Antibody Fv variants against a HigA family antidote protein

The target is a bacterial addiction module antidote protein of the HigA family.

Target sequence: MVKNGMRPVHPGEILLEEFMKASAPPINANTLAKALEVPANRITAIIKGQRGITGDTAVRLAAFFNTTAEFWMNLQNAYDLCLAQRALPEKIRKHIEEKRGLLVSA

Starting Fv, numbered sequentially along each chain (H: heavy, L: light; target residues have no prefix): VH: EVQLVQSGAEVKKPGSSVKVSCKASGYTFTLRYLSWVRQAPGQGLEWMGEIDLKYGDTYYAQKFQGRVTITADESTSTAYMELSSLRSEDTAVYYCARQKSLASAFYYWGQGTLVTVSS VL: NFMLTQPHSVSESPGKTVTISCTRSSGDIRDYRVQWYQQRPGSAPTTVIYRNSNRPSGVPDRFSGSIDSSSNSASLTISGLKTEDEADYYCQSGQLPEPPVVFGGGTKLTVL

The two are predicted to dock like this:
């Protein structure tokens, strides 16, 4: 019932804090972009939270960091859903639920 | 050199609460996460929860949800763990431990605080 | 929600090699970094392996860590075993972006 208090976590924060900074030596955006064969501004935009992770980026990150591609896509999905849920006004959510009661359940 | 110094041993009655402190001393760089981990006599390590010291978010293991509260006071570099509705099963050594990032190791551990719950 | 399963105990003679396993029940081991801790009686745990295979400064190179995706497990390997290595060993992992941290049940290493 009561959920733990979690803020939305952009997948770029996970990439920066848990993978890039955690490497020995740390990997900066330019080095990672070269390793992934993508433009440097793609990586900088992702770690700044300005761009999401696409399937193309997920496959490249998975290959480089030895993760699943699904890991990266699941981070993006969780972030998108968290933002969408927070953005939905309570009044609209209730209105939608009322229509379910009239159209689906009844 | 970072040190985590915890408050002293406590003896508590069932049904009461305990509040253990964990003070960071020495040189500190921003260690973003602080966790509490307990160990009953002769048993393994059990993670209880954490606080993100940057944003103040807390996350508790399901077993302890509703009984544990983790707080921090940045001005004194001290974190606290309060466990309520104590039972004899809560007899354990309680450790604070710190990480740099969410999935990193607990590189710094407090000395442990023995909490004994007896009638 | 996941579990990390370790053998309860292992033993081996000085100078030999021992491997301690840690099997993850759900989620892919590749996605969630594994740490290993050593704990001697009466002491707090200390980190011997972090991020699957890295050693902190001061940990001898006879300690090594690895993961195996086919068995969804991690391993701590201690070669050239010394009597001082006798301790309890715990693996630990998590699940991102949420921080539920899980320890394995622990393995008692006896050096005979």
């Amino acid at each position: 019932m009561v959920k733990n208090g979690m803020r939305p976590v952009h997948p770029g924060e996970i990439l920066l804090e848990e993978f890039m900074k955690a490497s020995a030596p740390p990997i900066n955006a330019n080095t990672l972009a070269k390793a992934l064969e993508v433009p440097a501004n793609r990586i900088t935009a992702i770690i700044k939270g300005q761009r999401g992770i696409t399937g193309d980026t997920a496959v490249r990150l998975a290959a480089f960091f030895n993760t699943t591609a699904e890991f990266w896509m699941n981070l993006q999905n969780a972030y998108d859903l968290c933002l969408a849920q927070r953005a939905l006004p309570e009044k609209i959510r209730k209105h939608i639920e009322e229509k379910r009661g009239l159209l689906v359940s009844a | 050199e970072v040190q985590l110094v915890q408050s002293g041993a406590e003896v508590k009655k069932p049904g009461s609460s305990v509040k253990v402190s964990c003070k960071a001393s020495g040189y500190t760089f921003t260690l973003r996460y602080l966790s509490w981990v307990r160990q009953a006599p002769g048993q393994g390590l059990e993670w209880m929860g954490e606080i993100d010291l940057k944003y103040g978010d807390t996350y508790y293991a399901q077993k302890f949800q509703g009984r544990v509260t983790i707080t921090a006071d940045e001005s004194t570099s001290t974190a606290y763990m309060e466990l309520s509705s104590l039972r004899s099963e809560d007899t354990a050594v309680y450790y604070c431990a710190r990480q740099k990032s969410l999935a990193s190791a607990f590189y710094y551990w407090g000395q442990g605080t023995l909490v004994t719950v007896s009638s | 929600n996941f579990m990390l399963t370790q053998p309860h105990s292992v033993s081996e003679s000085p100078g030999k090699t021992v491997t301690i396993s840690c099997t993850r029940s759900s989620g892919d081991i590749r996605d969630y970094r594994v740490q290993w801790y050593q704990q001697r009686p009466g002491s707090a745990p200390t980190t011997v392996i972090y991020r699957n295979s890295n050693r902190p400064s001061g940990v001898p190179d006879r300690f090594s860590g690895s993961i195996d995706s086919s068995s969804n497990s991690a391993s701590l390997t201690i070669s050239g075993l010394k009597t001082e290595d006798e301790a309890d060993y715990y693996c630990q992992s998590g699940q991102l972006p949420e921080p539920p941290v899980v320890f394995g049940g622990g393995t008692k290493l006896t050096v005979l």

All structures and binding effects described here are computed predictions, not laboratory measurements.

The first trial is H:D57L in CDR-H2, where the aspartate lies against target R7, forms a salt bridge with it and hydrogen bonds to its backbone. This binder is predicted to bind about as strongly as the starting design, which remains the baseline. The leucine gives up R7 and rests on G5, while L:P99 loses contact with M6. The new packing may offset the lost polar interactions.

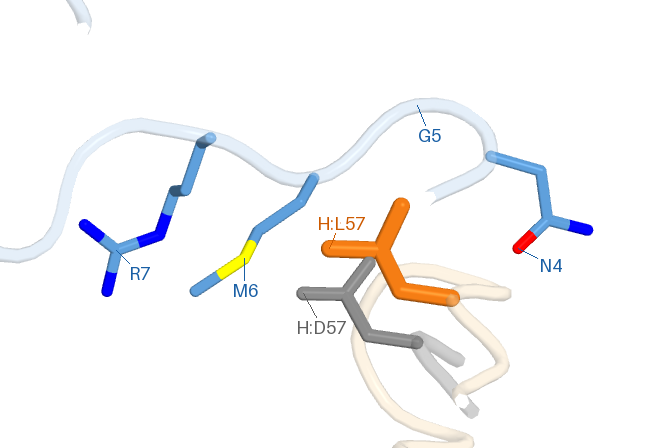
H:D57L near target N4, G5, M6 and R7, with the old side chain gray, the new one orange and target residues blue. The close-ups each come from a single predicted structure, whose polar contacts are dashed; the text counts only contacts that most of the models share.

L:P97D replaces a CDR-L3 proline that sits against target V9 and L75. The variant's predicted binding underperforms the baseline. The aspartate finds no lasting partner, the binder shifts, and L:L96 moves from I14, E18 and F71 to N74 and L75. A charge probably suits this nonpolar patch poorly, and the loop may also miss the rigidity of proline.

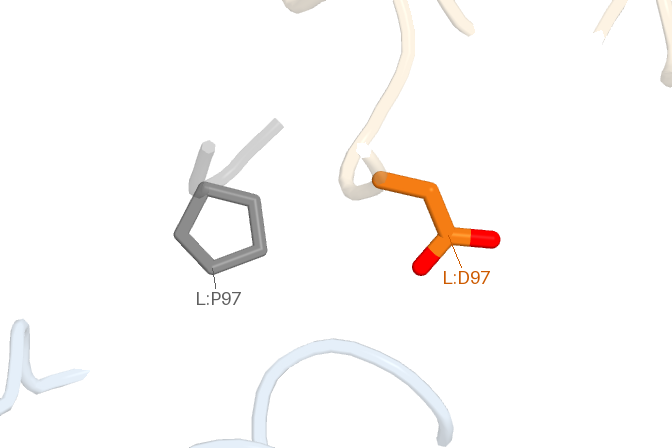
L:P97D, with the previous binder superimposed on the new pose.

L:R33G removes a CDR-L1 arginine that hydrogen bonds to the backbone of target E18 and leans on F19. For binding, the swap is predicted to be detrimental. Glycine makes no stable contact with the target. Having no side chain at all may leave a gap or make the loop too flexible.

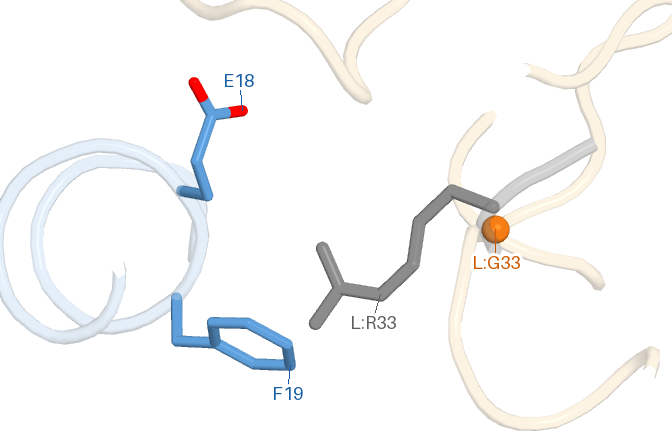
L:R33G beside target E18 and F19.

H:A103M lengthens a CDR-H3 residue whose backbone hydrogen bonds to target E18. The predicted affinity exceeds that of the baseline, and the swap is carried forward. Methionine keeps the backbone bond and adds packing against E18 and F19, although CDR-L3 loses its contacts with E18, V9 and M6. A long, flexible, nonpolar side chain likely fills space along the target helix that alanine cannot reach.

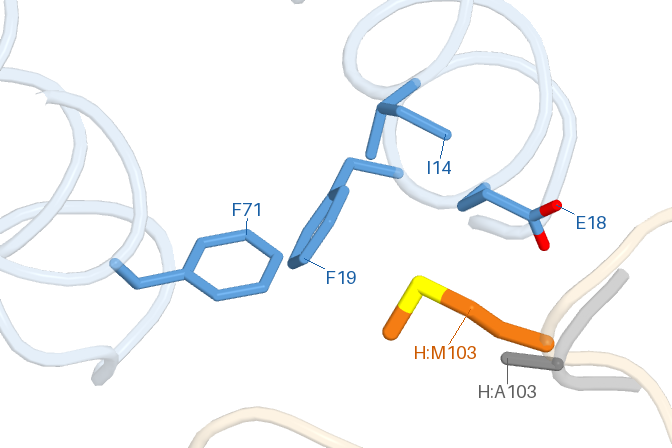
H:A103M among target I14, E18, F19 and F71.

L:Y32F takes the hydroxyl off a CDR-L1 tyrosine that rests on target F71. The modelled complex binds about as tightly as the baseline, so the tyrosine stays. Phenylalanine meets F71 too, which suggests that the ring supplies this contact and the hydroxyl adds little.

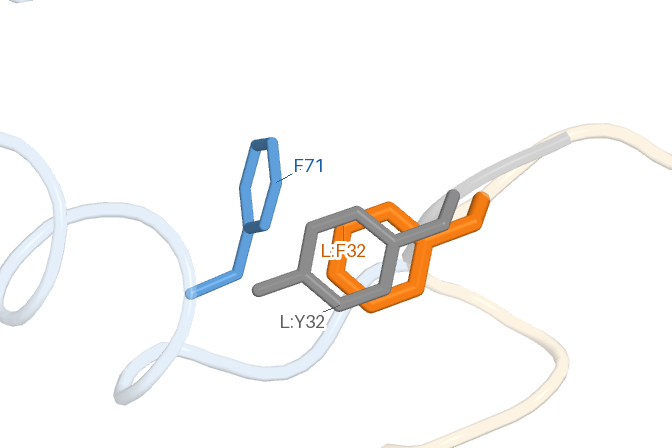
L:Y32F next to target F71.

H:E50A trims a CDR-H2 glutamate that has no stable contact with the target. The swap makes predicted binding essentially no different and is not kept. Alanine does not engage the target either, but the binder shifts, bringing H:D57 against G5, L:L96 against E18 and L:P97 against V9. These added contacts apparently bring no net advantage.

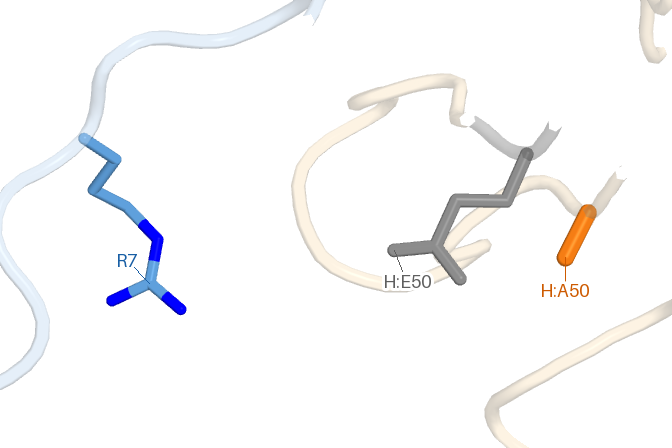
H:E50A with target R7.

L:R33N returns to the arginine that bonds to the backbone of target E18 and touches F19. This binder is expected to bind about as strongly as the baseline, and the arginine stays. Like glycine, asparagine has no lasting target contact, so the lost arginine contacts alone do not explain the glycine result. A side chain may help hold the loop in shape, though the baseline has also gained H:A103M between the two trials.

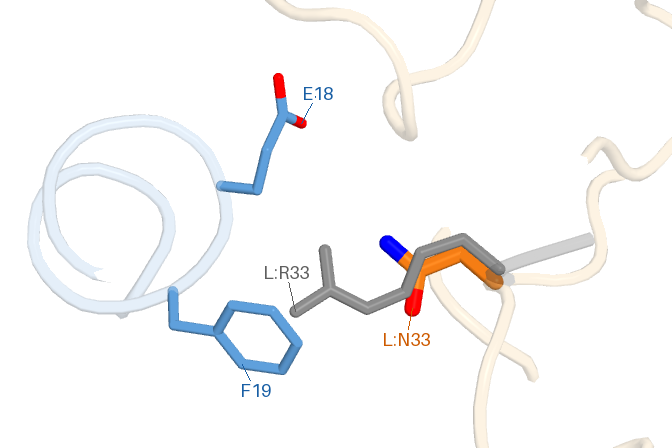
L:R33N beside target E18 and F19.

L:P100V changes a CDR-L3 proline that has no persistent contact with the target. The variant's computed binding outperforms the baseline, and the swap joins H:A103M. Valine also stays clear of the target, and the only contact gained is between L:R30 and N66. The contacts do not clearly explain the result, although an indirect effect on how the light chain loops settle is possible.

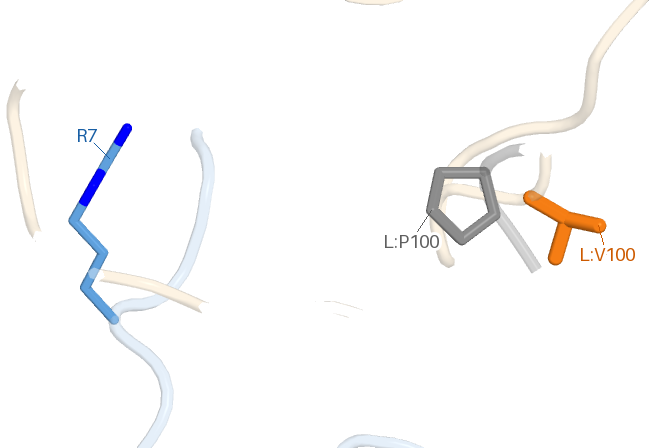
L:P100V with target R7.

L:D31T alters a CDR-L1 aspartate that hydrogen bonds to the side chain and backbone of target T68 and lies against T68 and F71. For predicted binding, the swap is roughly neutral and is not adopted. Threonine keeps the backbone bond and the F71 contact, and trades the other T68 contacts for packing on T67. Elsewhere, L:R30 gains a hydrogen bond to N66 and L:P97 reaches N74, so gains and losses plausibly cancel.

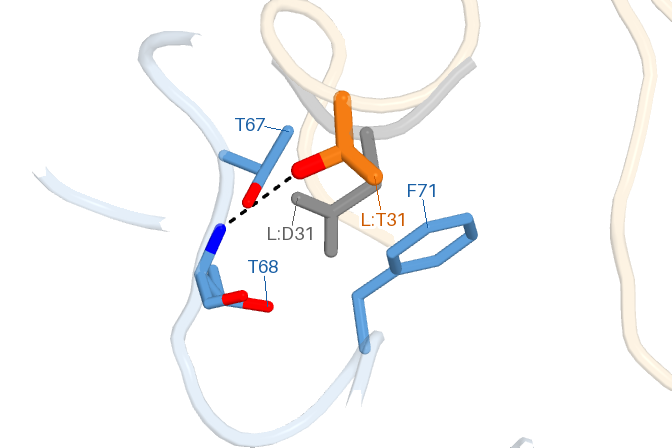
L:D31T near target T67, T68 and F71.

L:R33K exchanges one positive residue for another, at a point where the arginine's contact is its hydrogen bond to the backbone of target E18. The computed affinity exceeds that of the baseline, and the lysine is carried forward. It only grazes F19 and F65, and L:R51 loses its hold on A22, so the contacts offer no clear explanation. Taken with the glycine and asparagine trials, the result suggests that this position benefits from a side chain, and that a slim, flexible cation fits better than the broader arginine.

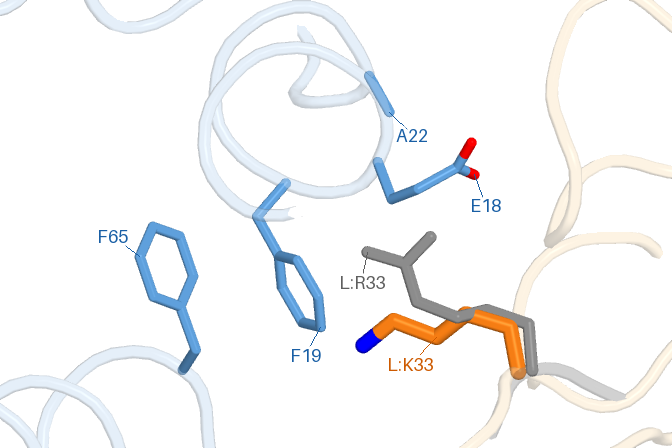
L:R33K among target E18, F19, A22 and F65.

H:S104D puts a negative charge on a CDR-H3 position where serine just brushes target E18. The complex is predicted to bind about as tightly as the baseline, which keeps its serine. The aspartate makes no steady contact, and probably lies far enough from E18 to avoid much repulsion.

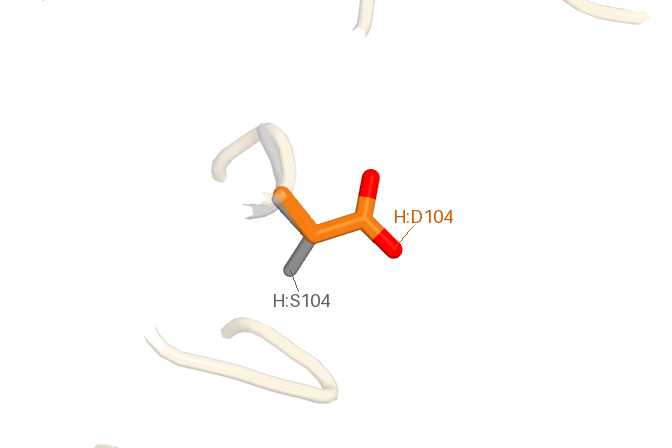
The H:S104D swap in close-up.

H:L102K replaces a CDR-H3 leucine that rests on target E18 and hydrogen bonds to it through its own backbone. The swap leaves modelled binding about the same and is not kept. Lysine preserves the backbone bond but loses the packing, and it forms no salt bridge with E18. Elsewhere, H:Y59 and H:Y60 pick up N4, and L:P99 meets M6. The backbone bond may matter more here than the choice of side chain.

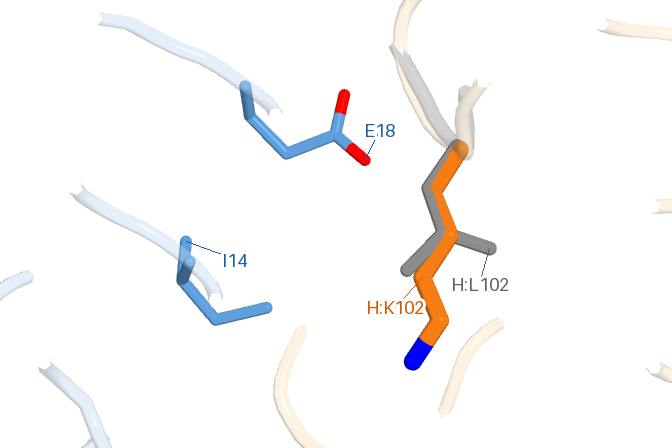
H:L102K near target I14 and E18.

H:Y55N changes a CDR-H2 tyrosine that lies against target R7. This binder is predicted to bind more weakly than the baseline. Asparagine makes only glancing contact with R7. An aromatic ring offers an arginine a broad surface and can attract its positive charge, and the small amide probably cannot substitute for it.

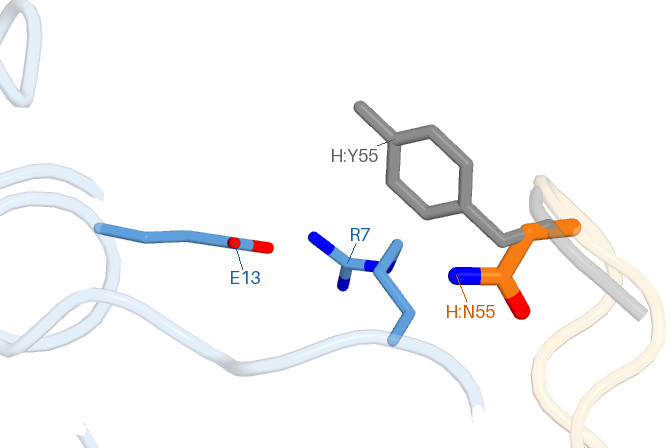
H:Y55N beside target R7 and E13.

L:R30Y replaces a CDR-L1 arginine that sits against target N66 and T67. The variant's modelled binding underperforms the baseline. Tyrosine keeps those contacts and adds T68, and L:Y32 gains contact with F71. However, H:M103 and L:L96 both lose F71, and L:P97 loses L75. The ring seems to gain contact with this target loop at the cost of more valuable nonpolar packing on the adjoining helix.

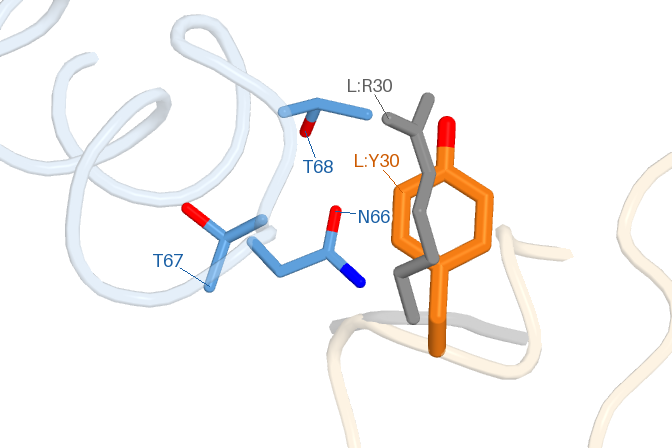
L:R30Y near target N66, T67 and T68.

L:R51M changes a CDR-L2 arginine that hydrogen bonds to the backbone of target E18. For binding, the swap is computed to be detrimental. Methionine only skims E18 and A22, and a new contact appears between L:E98 and target M1. The methionine side chain is long but cannot donate a hydrogen bond, so the loss of that bond, or of the charge, is the likely cause.

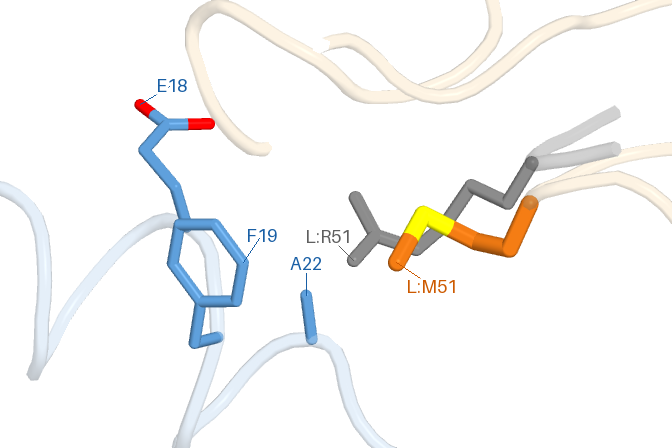
L:R51M beside target E18, F19 and A22.

The best design overall is H:A103M/L:R33K/L:P100V, which is predicted to bind far more strongly than the start and has a confidently modelled interface.

Final sequence: VH: EVQLVQSGAEVKKPGSSVKVSCKASGYTFTLRYLSWVRQAPGQGLEWMGEIDLKYGDTYYAQKFQGRVTITADESTSTAYMELSSLRSEDTAVYYCARQKSLMSAFYYWGQGTLVTVSS VL: NFMLTQPHSVSESPGKTVTISCTRSSGDIRDYKVQWYQQRPGSAPTTVIYRNSNRPSGVPDRFSGSIDSSSNSASLTISGLKTEDEADYYCQSGQLPEPVVVFGGGTKLTVL

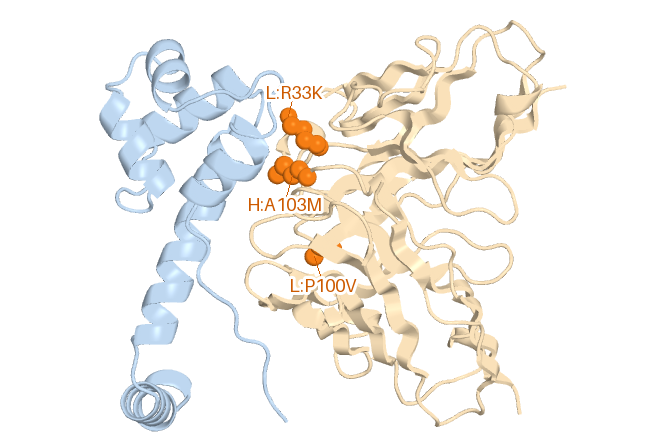
The whole final complex, with the target pale blue, the binder pale orange and the side chains that differ from the start as orange spheres.

The predictions favor a binder that surrounds target E18 with hydrogen bond donors and covers the nonpolar helical surface beside it. E18 is held by H:S101, the backbones of H:L102 and H:M103, and the arginine at L:51. A long nonpolar side chain at H:103 reaches F19 and F71, while L:L96 and L:P97 cover I14, F71, L75 and A78. Lysine at L:33 and valine at L:100 are also favored, despite making little or no direct contact.

On the target's loops, the predictions favor an aromatic ring at H:55 against R7 and arginine over tyrosine at L:30 against N66 and T67. L:D31 bonds to T68 and H:D57 pairs with R7, though threonine and leucine, respectively, do about as well. The salt bridge from H:R32 to the helical E13 is untested. The swaps tried at H:50, H:102, H:104 and L:32 make little predicted difference. The changes to avoid are aspartate in the nonpolar patch at L:97, glycine at L:33, a small amide at H:55, loss of the charged donor at L:51, and a ring at L:30 that disturbs the packing on F71 and L75.